# Mutating a minibinder against a TfoX N-terminal domain-containing protein

The starting design is an 89-residue minibinder that rests its second helix and the edge of its sheet against the target, a TfoX N-terminal domain-containing protein from Thermomonospora (possibly just one domain of it).

Target sequence: MGFDRERFAAANVAGAFGPRRLYLAALDAVFIARGGLGCGVVVRDGGPVLRVIAEGAADRAVEVGCDFLDGRWWFTWADSGRTIGAVDDPRAVADEIARTLQVEAAR

Starting binder sequence: PSAAEKVRLDIEKLLEEIAKEKGIILYVYSRVDFKKKLIIFLIEVKTDDQKEGEELGAEIFDRMAAHNAKLNKERGLKFQLFVLIGLVN

A model of the two together, with the target as the first chain:
Amino acid sequence: MGFDRERFAAANVAGAFGPRRLYLAALDAVFIARGGLGCGVVVRDGGPVLRVIAEGAADRAVEVGCDFLDGRWWFTWADSGRTIGAVDDPRAVADEIARTLQVEAAR
Amino acid sequence: PSAAEKVRLDIEKLLEEIAKEKGIILYVYSRVDFKKKLIIFLIEVKTDDQKEGEELGAEIFDRMAAHNAKLNKERGLKFQLFVLIGLVN
């Protein structure tokens, strides 16, 4: 592996949110493999979130957080805190996020 | 330089232009990962206001992503960005 995502992520968004970085990195990897969406880790409320944008359209963006709720870890919509899906199925969550961005683009 | 390295340099130039436009300091590390076909950017926004820095970081990411999408279309590039933005005081 030529890039150690975990080491670099810790250097730039370090804090109390260790597991969050790992789960967001897994979701990021799914988006990288999928193509067609831009994604990157940014900071919100002092913690890491994955910002996902439709390719070529910065006005179509969502941010994904990661929270421990009801005894397990979830990806969440960062703006509302509502759950998207469990962190153990990042492909399903990526599909949901992509569908949301396509619906917003239709507006 | 390779097509991916040219894109990396173009995006570094964009980041310099953003820093001048906004009157801010950015600390930028970037490299090309040819095996994974990624152009990697680690960026720290120097800020003494967390909320302002977070908004700047999101705007910087958006502009990088839009610029990369334009370059991919123009150049047929197969490399994707990996971007991580943090804040430093």

In the binder's third strand, Val83 and Ile85 form backbone hydrogen bonds with target Val41. On the second helix, Phe61 lies against target Cys39, Gly40, Val42, Arg51 and Ile53, flanked by polar contacts from binder Glu54 and Asp62. Below, residues belong to the binder unless marked as the target's.

All structures and changes in binding described here are predictions, not measurements.

## 1. Position 62

What happens on mutating Asp62 to Tyr in the second helix? Predicted affinity falls sharply, and the candidate cannot be placed reliably on the target. Asp62 forms a salt bridge with target Arg51 and touches target Ala58. A bulky, neutral ring cannot replace that charge pairing, which probably contributes to the loss.

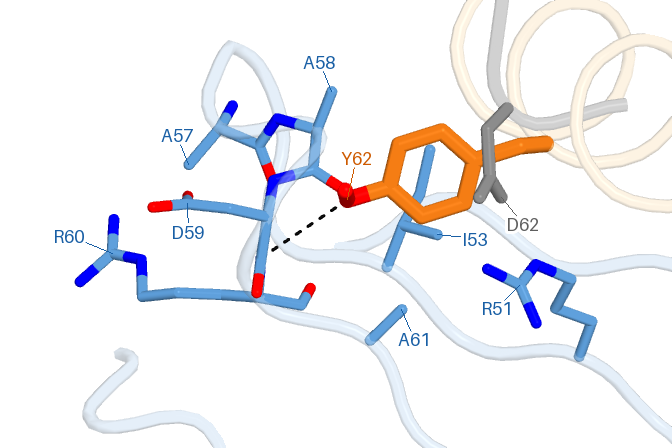
Asp62 to Tyr near target Arg51 and Ala58, with the old side chain gray, the new one orange and target residues blue. In every panel, a dashed line is a polar contact in that particular model; the text follows the consensus of the predictions, so the two can differ.

## 2. Positions 65 and 87

How do Ala65 to Leu, in the second helix, and Leu87 to Arg, in the third strand, fare together? Predicted binding is reduced. Leu65 keeps the contact with target Ile53 and adds target Gly38, but Arg87 gives up leucine's packing against target Val43, and Ala69 parts from target Glu55. The lost packing may outweigh the new, though either mutation could be responsible.

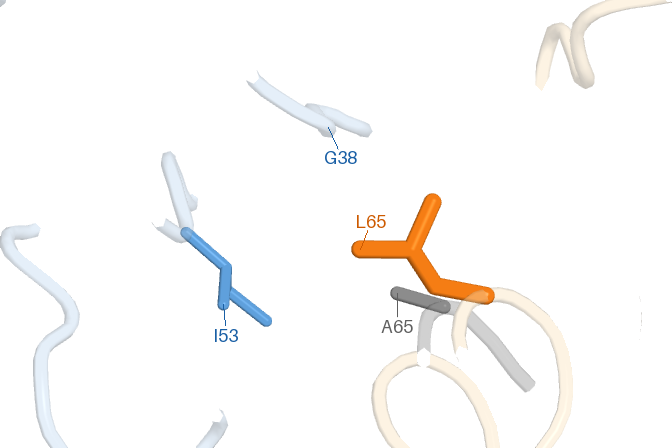
Ala65 to Leu beside target Gly38 and Ile53.

## 3. Positions 85 and 86

What follows from Ile85 to Tyr and Gly86 to Leu in the third strand? The pair is predicted to destabilize the complex greatly, leaving no dependable binding arrangement. Ile85 pairs its backbone with target Val41, while Gly86 only grazes target Asn12 and Val43. Larger side chains may crowd this strand pairing.

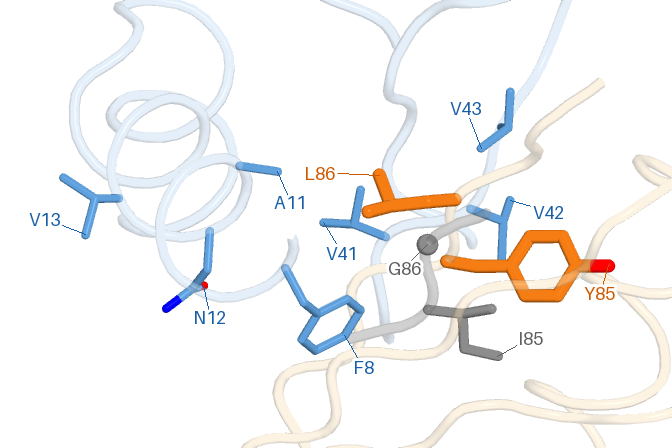
Ile85 to Tyr and Gly86 to Leu near target Asn12, Val41 and Val43.

## 4. Positions 80 and 81

Earlier in that strand, what do Gln80 to Tyr and Leu81 to Glu do? They bring a large predicted loss, and the binder's placement becomes uncertain. Gln80 rests against target Ile32, whereas Leu81 has no consistent target partner. A charge at position 81 might disturb the binder's own fold, but its effect cannot be separated from the tyrosine's.

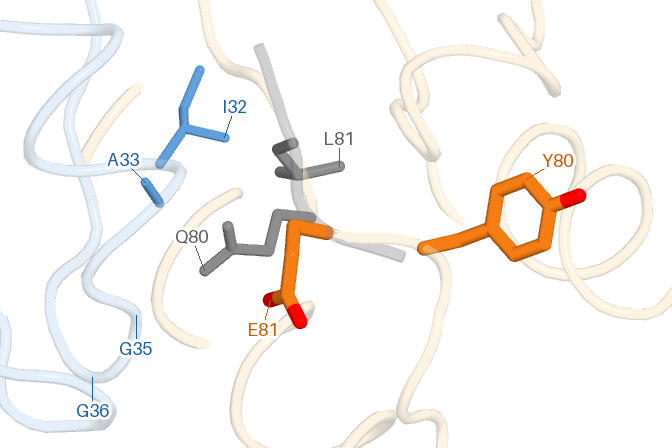
Gln80 to Tyr and Leu81 to Glu, overlaid on the earlier design's pose, near target Ile32 and Ala33.

## 5. Positions 58 and 65

How does the second helix respond to Ala58 to Ser and Ala65 to Gly? The modelled interaction gets much weaker, with no settled geometry. The alanines touch target Arg51 and Ile53, respectively. Serine and glycine favor helices less and offer less nonpolar surface, so both helix and packing may suffer.

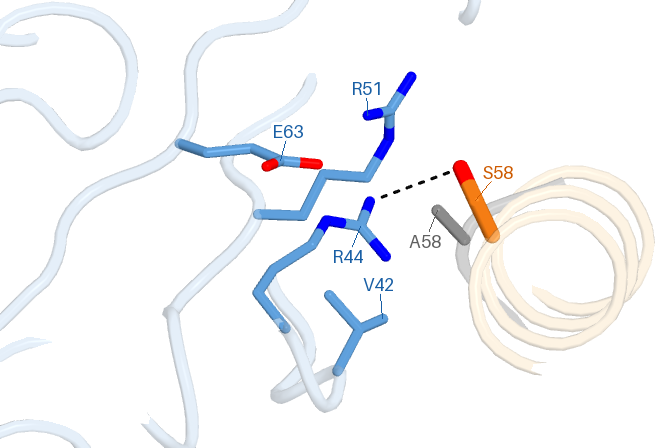
Ala58 to Ser near target Val42, Arg44 and Arg51.

## 6. Positions 54 and 58

What about Glu54 to Tyr with Ala58 to Gln, on the same helix? Predicted binding is greatly reduced, and no clear docking emerges. Glu54 lies against target Val43 and Arg44 and hydrogen bonds to the backbone of target Asp45 and Gly46. Tyrosine may fit that loop poorly, and glutamine may crowd target Arg51.

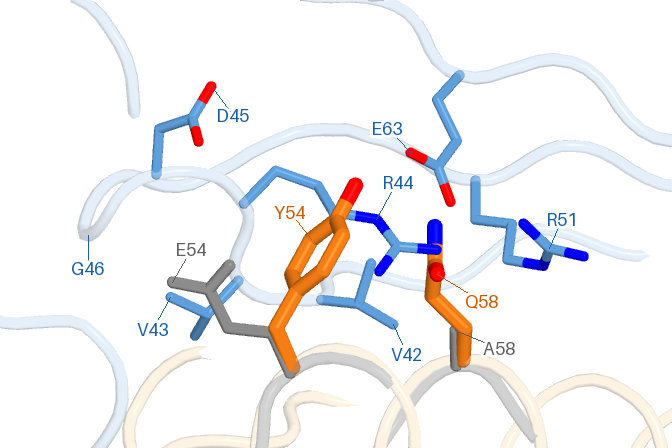
Glu54 to Tyr and Ala58 to Gln, overlaid on the earlier design's pose, near target Arg44, Asp45 and Arg51.

## 7. Position 54

What does Glu54 to Gln do alone? Predicted affinity drops steeply, and the bound arrangement is unreliable. Glutamine keeps the length and removes a negative charge close to target Asp45, which might seem helpful. The result suggests that the carboxylate's hydrogen bonds to the target loop matter more than that repulsion.

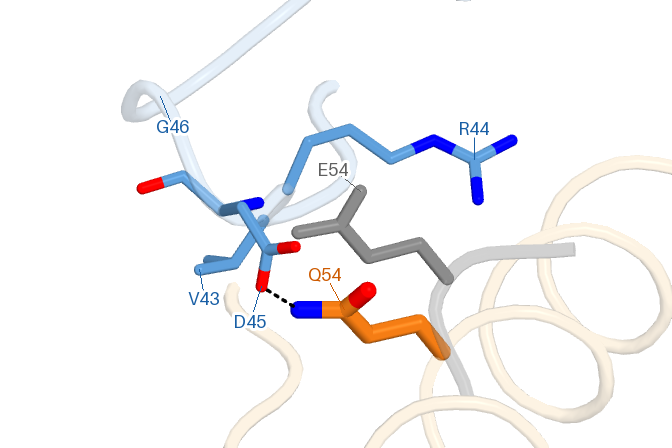
Glu54 to Gln beside target Val43, Arg44, Asp45 and Gly46.

## 8. Positions 54 and 61

How does Glu54 to Arg combine with Phe61 to Ile? The result is a large predicted loss, without a trustworthy model of the complex. Arginine could in principle attract target Asp45, but it cannot accept hydrogen bonds as glutamate does. Isoleucine probably also covers less of the target strands than the Phe61 ring.

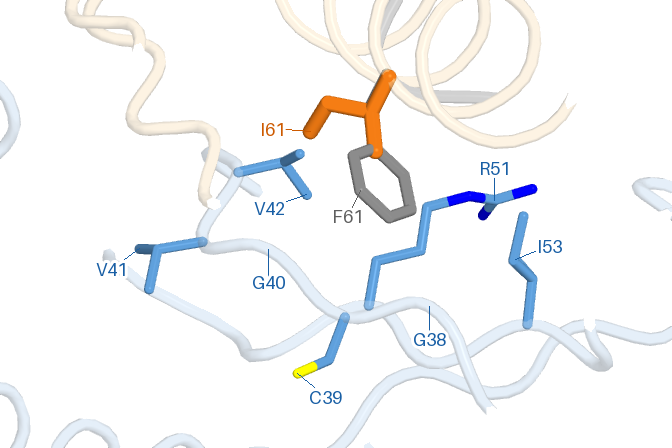
Phe61 to Ile, overlaid on the earlier design's pose, near target Gly40, Val42, Arg51 and Ile53.

## 9. Positions 54 and 62

What comes of Glu54 to Asp and Asp62 to Gly? Together they are predicted to destabilize the complex severely, and the binder finds no well-defined position. Aspartate keeps the charge but may fall short of the target loop, while glycine removes the salt bridge to target Arg51. Either could explain the loss.

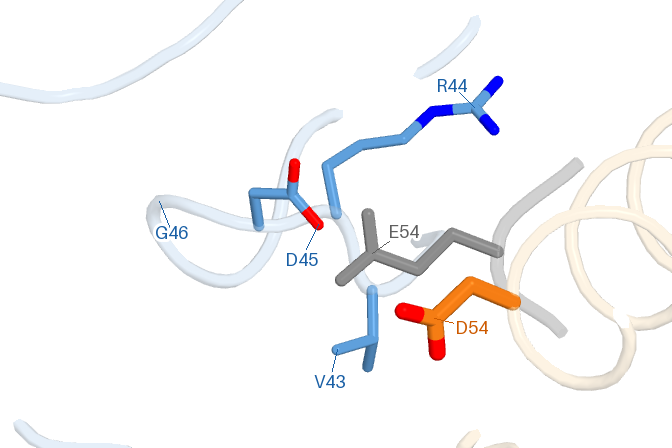
Glu54 to Asp near target Asp45 and Gly46.

## 10. Position 84

What is the effect of Leu84 to Asp in the third strand? Predicted affinity rises sharply. Leucine touches target Asn12 and Val41; aspartate keeps the valine contact and forms a salt bridge with target Arg21. Pairing with that positive charge is the likely source of the gain. This candidate replaces the starting design as the best design so far.

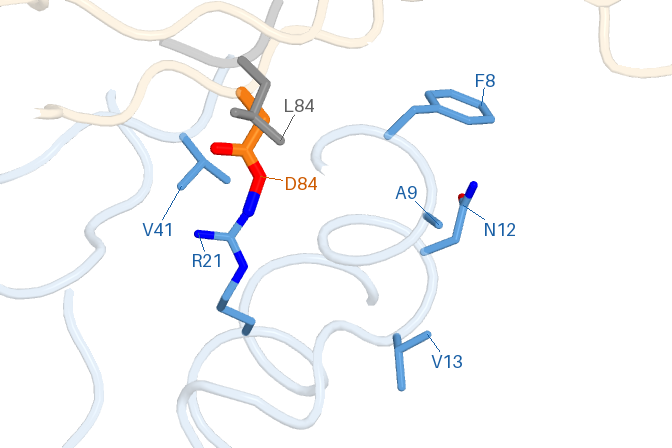
Leu84 to Asp near target Asn12, Arg21 and Val41.

## 11. Positions 69 and 80

What do Ala69 to Phe, in the second helix, and Gln80 to Lys do together? Predicted binding is improved. Where alanine now just brushes target Glu55, phenylalanine spreads over target Gly36, Leu37, Ile53 and Glu55. Lys80 retains glutamine's packing against target Ile32 and hydrogen bond to its backbone. Elsewhere, Tyr27 picks up target Met1, and Tyr29 target Phe3 and Arg5. The broader packing plausibly helps, though neither mutation is tested alone. Both are carried forward.

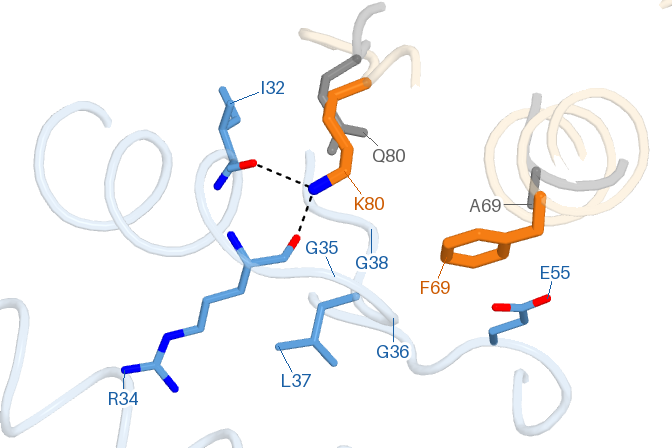
Ala69 to Phe and Gln80 to Lys near target Ile32, Gly36, Leu37 and Glu55.

## 12. Position 42

How does Leu42 to Glu in the second strand fare? Predicted binding is essentially unchanged. Leucine touches target Phe3 and Phe8, glutamate only the latter, and some helix contacts shift around target Arg51 and Ile53. The position appears tolerant, and Leu42 stays.

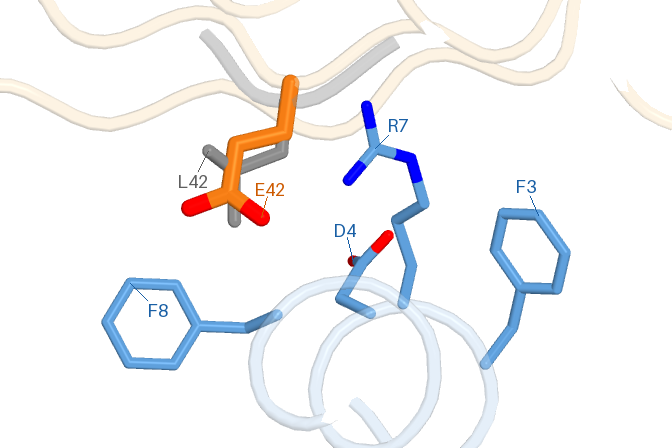
Leu42 to Glu beside target Phe3 and Phe8.

## 13. Position 54

What happens with Glu54 to Leu? The modelled interaction becomes far weaker. Leucine still lies against target Val43 and Arg44, with a backbone hydrogen bond to the latter, but the hydrogen bonds to target Asp45 and Gly46 disappear. So does a salt bridge between binder Glu55 and target Arg44. Packing apparently cannot substitute for the carboxylate.

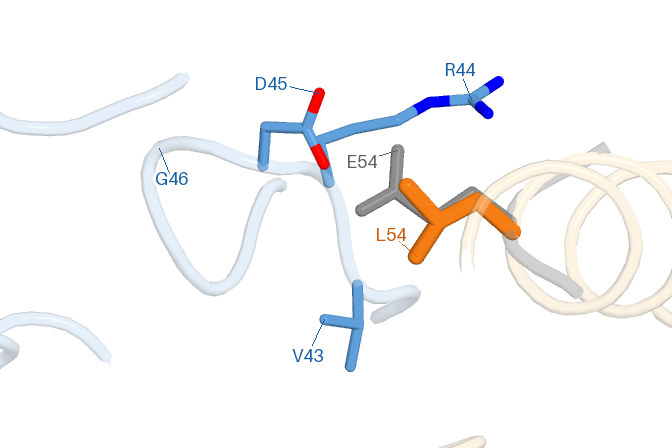
Glu54 to Leu beside target Val43, Arg44, Asp45 and Gly46.

## 14. Position 88

What does Val88 to Tyr do in the third strand? Predicted affinity stays about level. Valine touches target Arg7, whereas tyrosine finds no lasting partner, and some packing elsewhere slips. These contacts seem to contribute little. Val88 is retained.

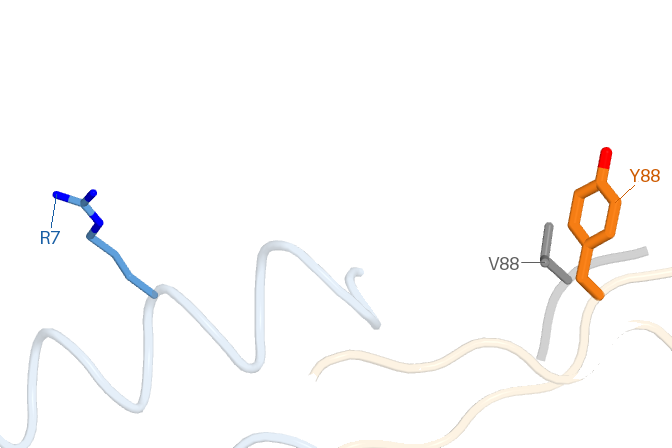
Val88 to Tyr near target Arg7.

## 15. Positions 29 and 80

What follows from Tyr29 to Leu, in the first strand, with Lys80 to Arg? There is no clear predicted gain or loss. Leu29 loses tyrosine's contacts with target Phe3 and Arg5, while Arg80 engages target Ile32 just as lysine does. Packing near the target's N-terminus may be dispensable. Neither mutation is kept.

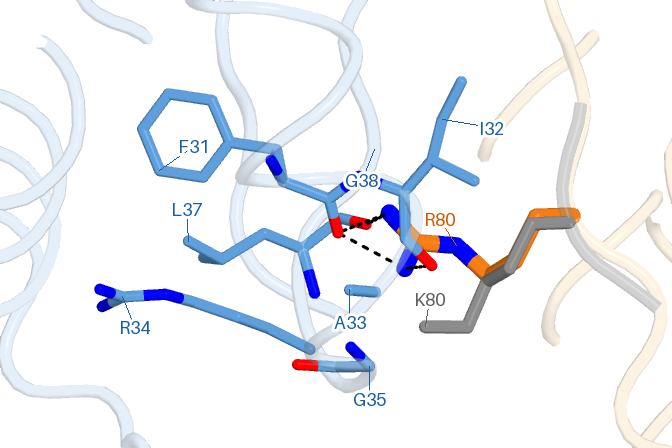
Lys80 to Arg near target Ile32 and Ala33.

## 16. Position 69

How does Phe69 to Tyr compare with the best design so far? The modelled interaction is about as strong. Tyrosine touches target Glu55 and Gly56, giving up target Gly36, Leu37 and Ile53. The site seems to accept either aromatic ring, and Phe69 remains.

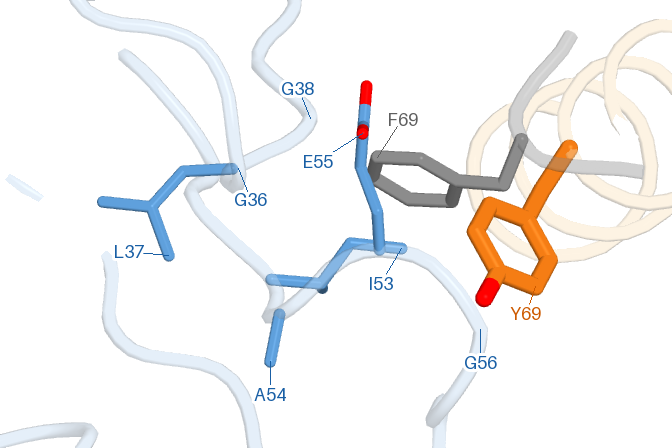
Phe69 to Tyr near target Leu37, Ile53, Glu55 and Gly56.

## 17. Positions 44 and 66

What comes of Glu44 to Trp, in the second strand, and Ala66 to Glu, in the second helix? The pair is predicted to stabilize the complex. Trp44 keeps the contact with target Phe8, now aromatic against aromatic, but loses target Phe3. Glu66 hydrogen bonds to the backbone of target Gly56, where alanine has no regular partner. Lys73 also gains a salt bridge with target Glu55, while other packing near the target's N-terminus recedes. Either mutation could drive the gain, and both are kept.

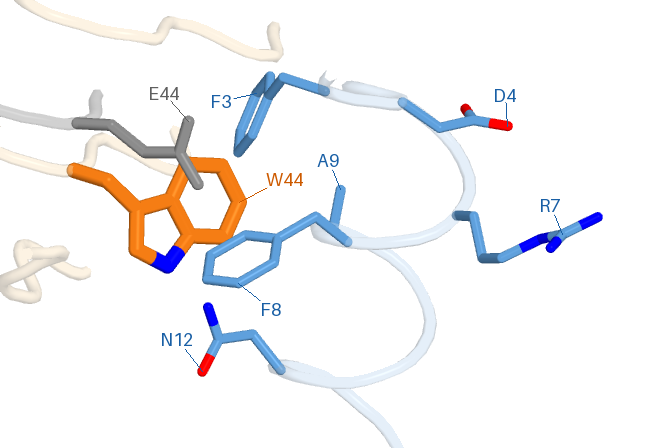
Glu44 to Trp near target Phe3 and Phe8.

## The resulting design and what the target favors

Candidate 17 is the best overall, with a large predicted gain over the start. It carries Glu44 to Trp, Ala66 to Glu, Ala69 to Phe, Gln80 to Lys and Leu84 to Asp.

Final binder sequence: PSAAEKVRLDIEKLLEEIAKEKGIILYVYSRVDFKKKLIIFLIWVKTDDQKEGEELGAEIFDRMAEHNFKLNKERGLKFKLFVDIGLVN

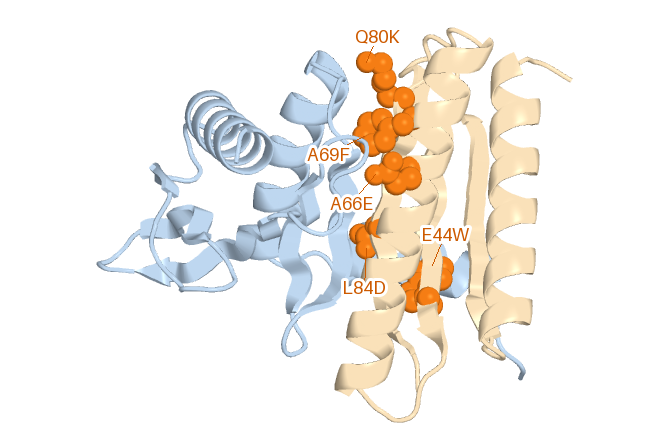
The whole final complex, with the target pale blue, the binder pale orange and side chains that differ from the start as orange spheres.

The predictions most clearly favor well-placed acidic side chains: Glu54 for the backbone of target Asp45 and Gly46, Asp62 for target Arg51, and Asp84 for target Arg21. Each is supported by a mutation made alone.

Less directly, paired mutations favor preserving the backbone pairing of Val83 and Ile85 with target Val41, the Phe61 ring across the target strands, nonpolar Leu87 against target Val43, and small Ala58, Ala65 and Gly86. They also favor an aromatic residue at 69 alongside a long hydrogen-bond donor at 80, and Trp44 together with Glu66. Positions 29, 42 and 88 appear more forgiving.

The predictions argue against replacing Glu54 or Asp62, putting glycine into the contacting helix, enlarging positions 85 and 86 together and, more tentatively, placing charge at 81 or 87.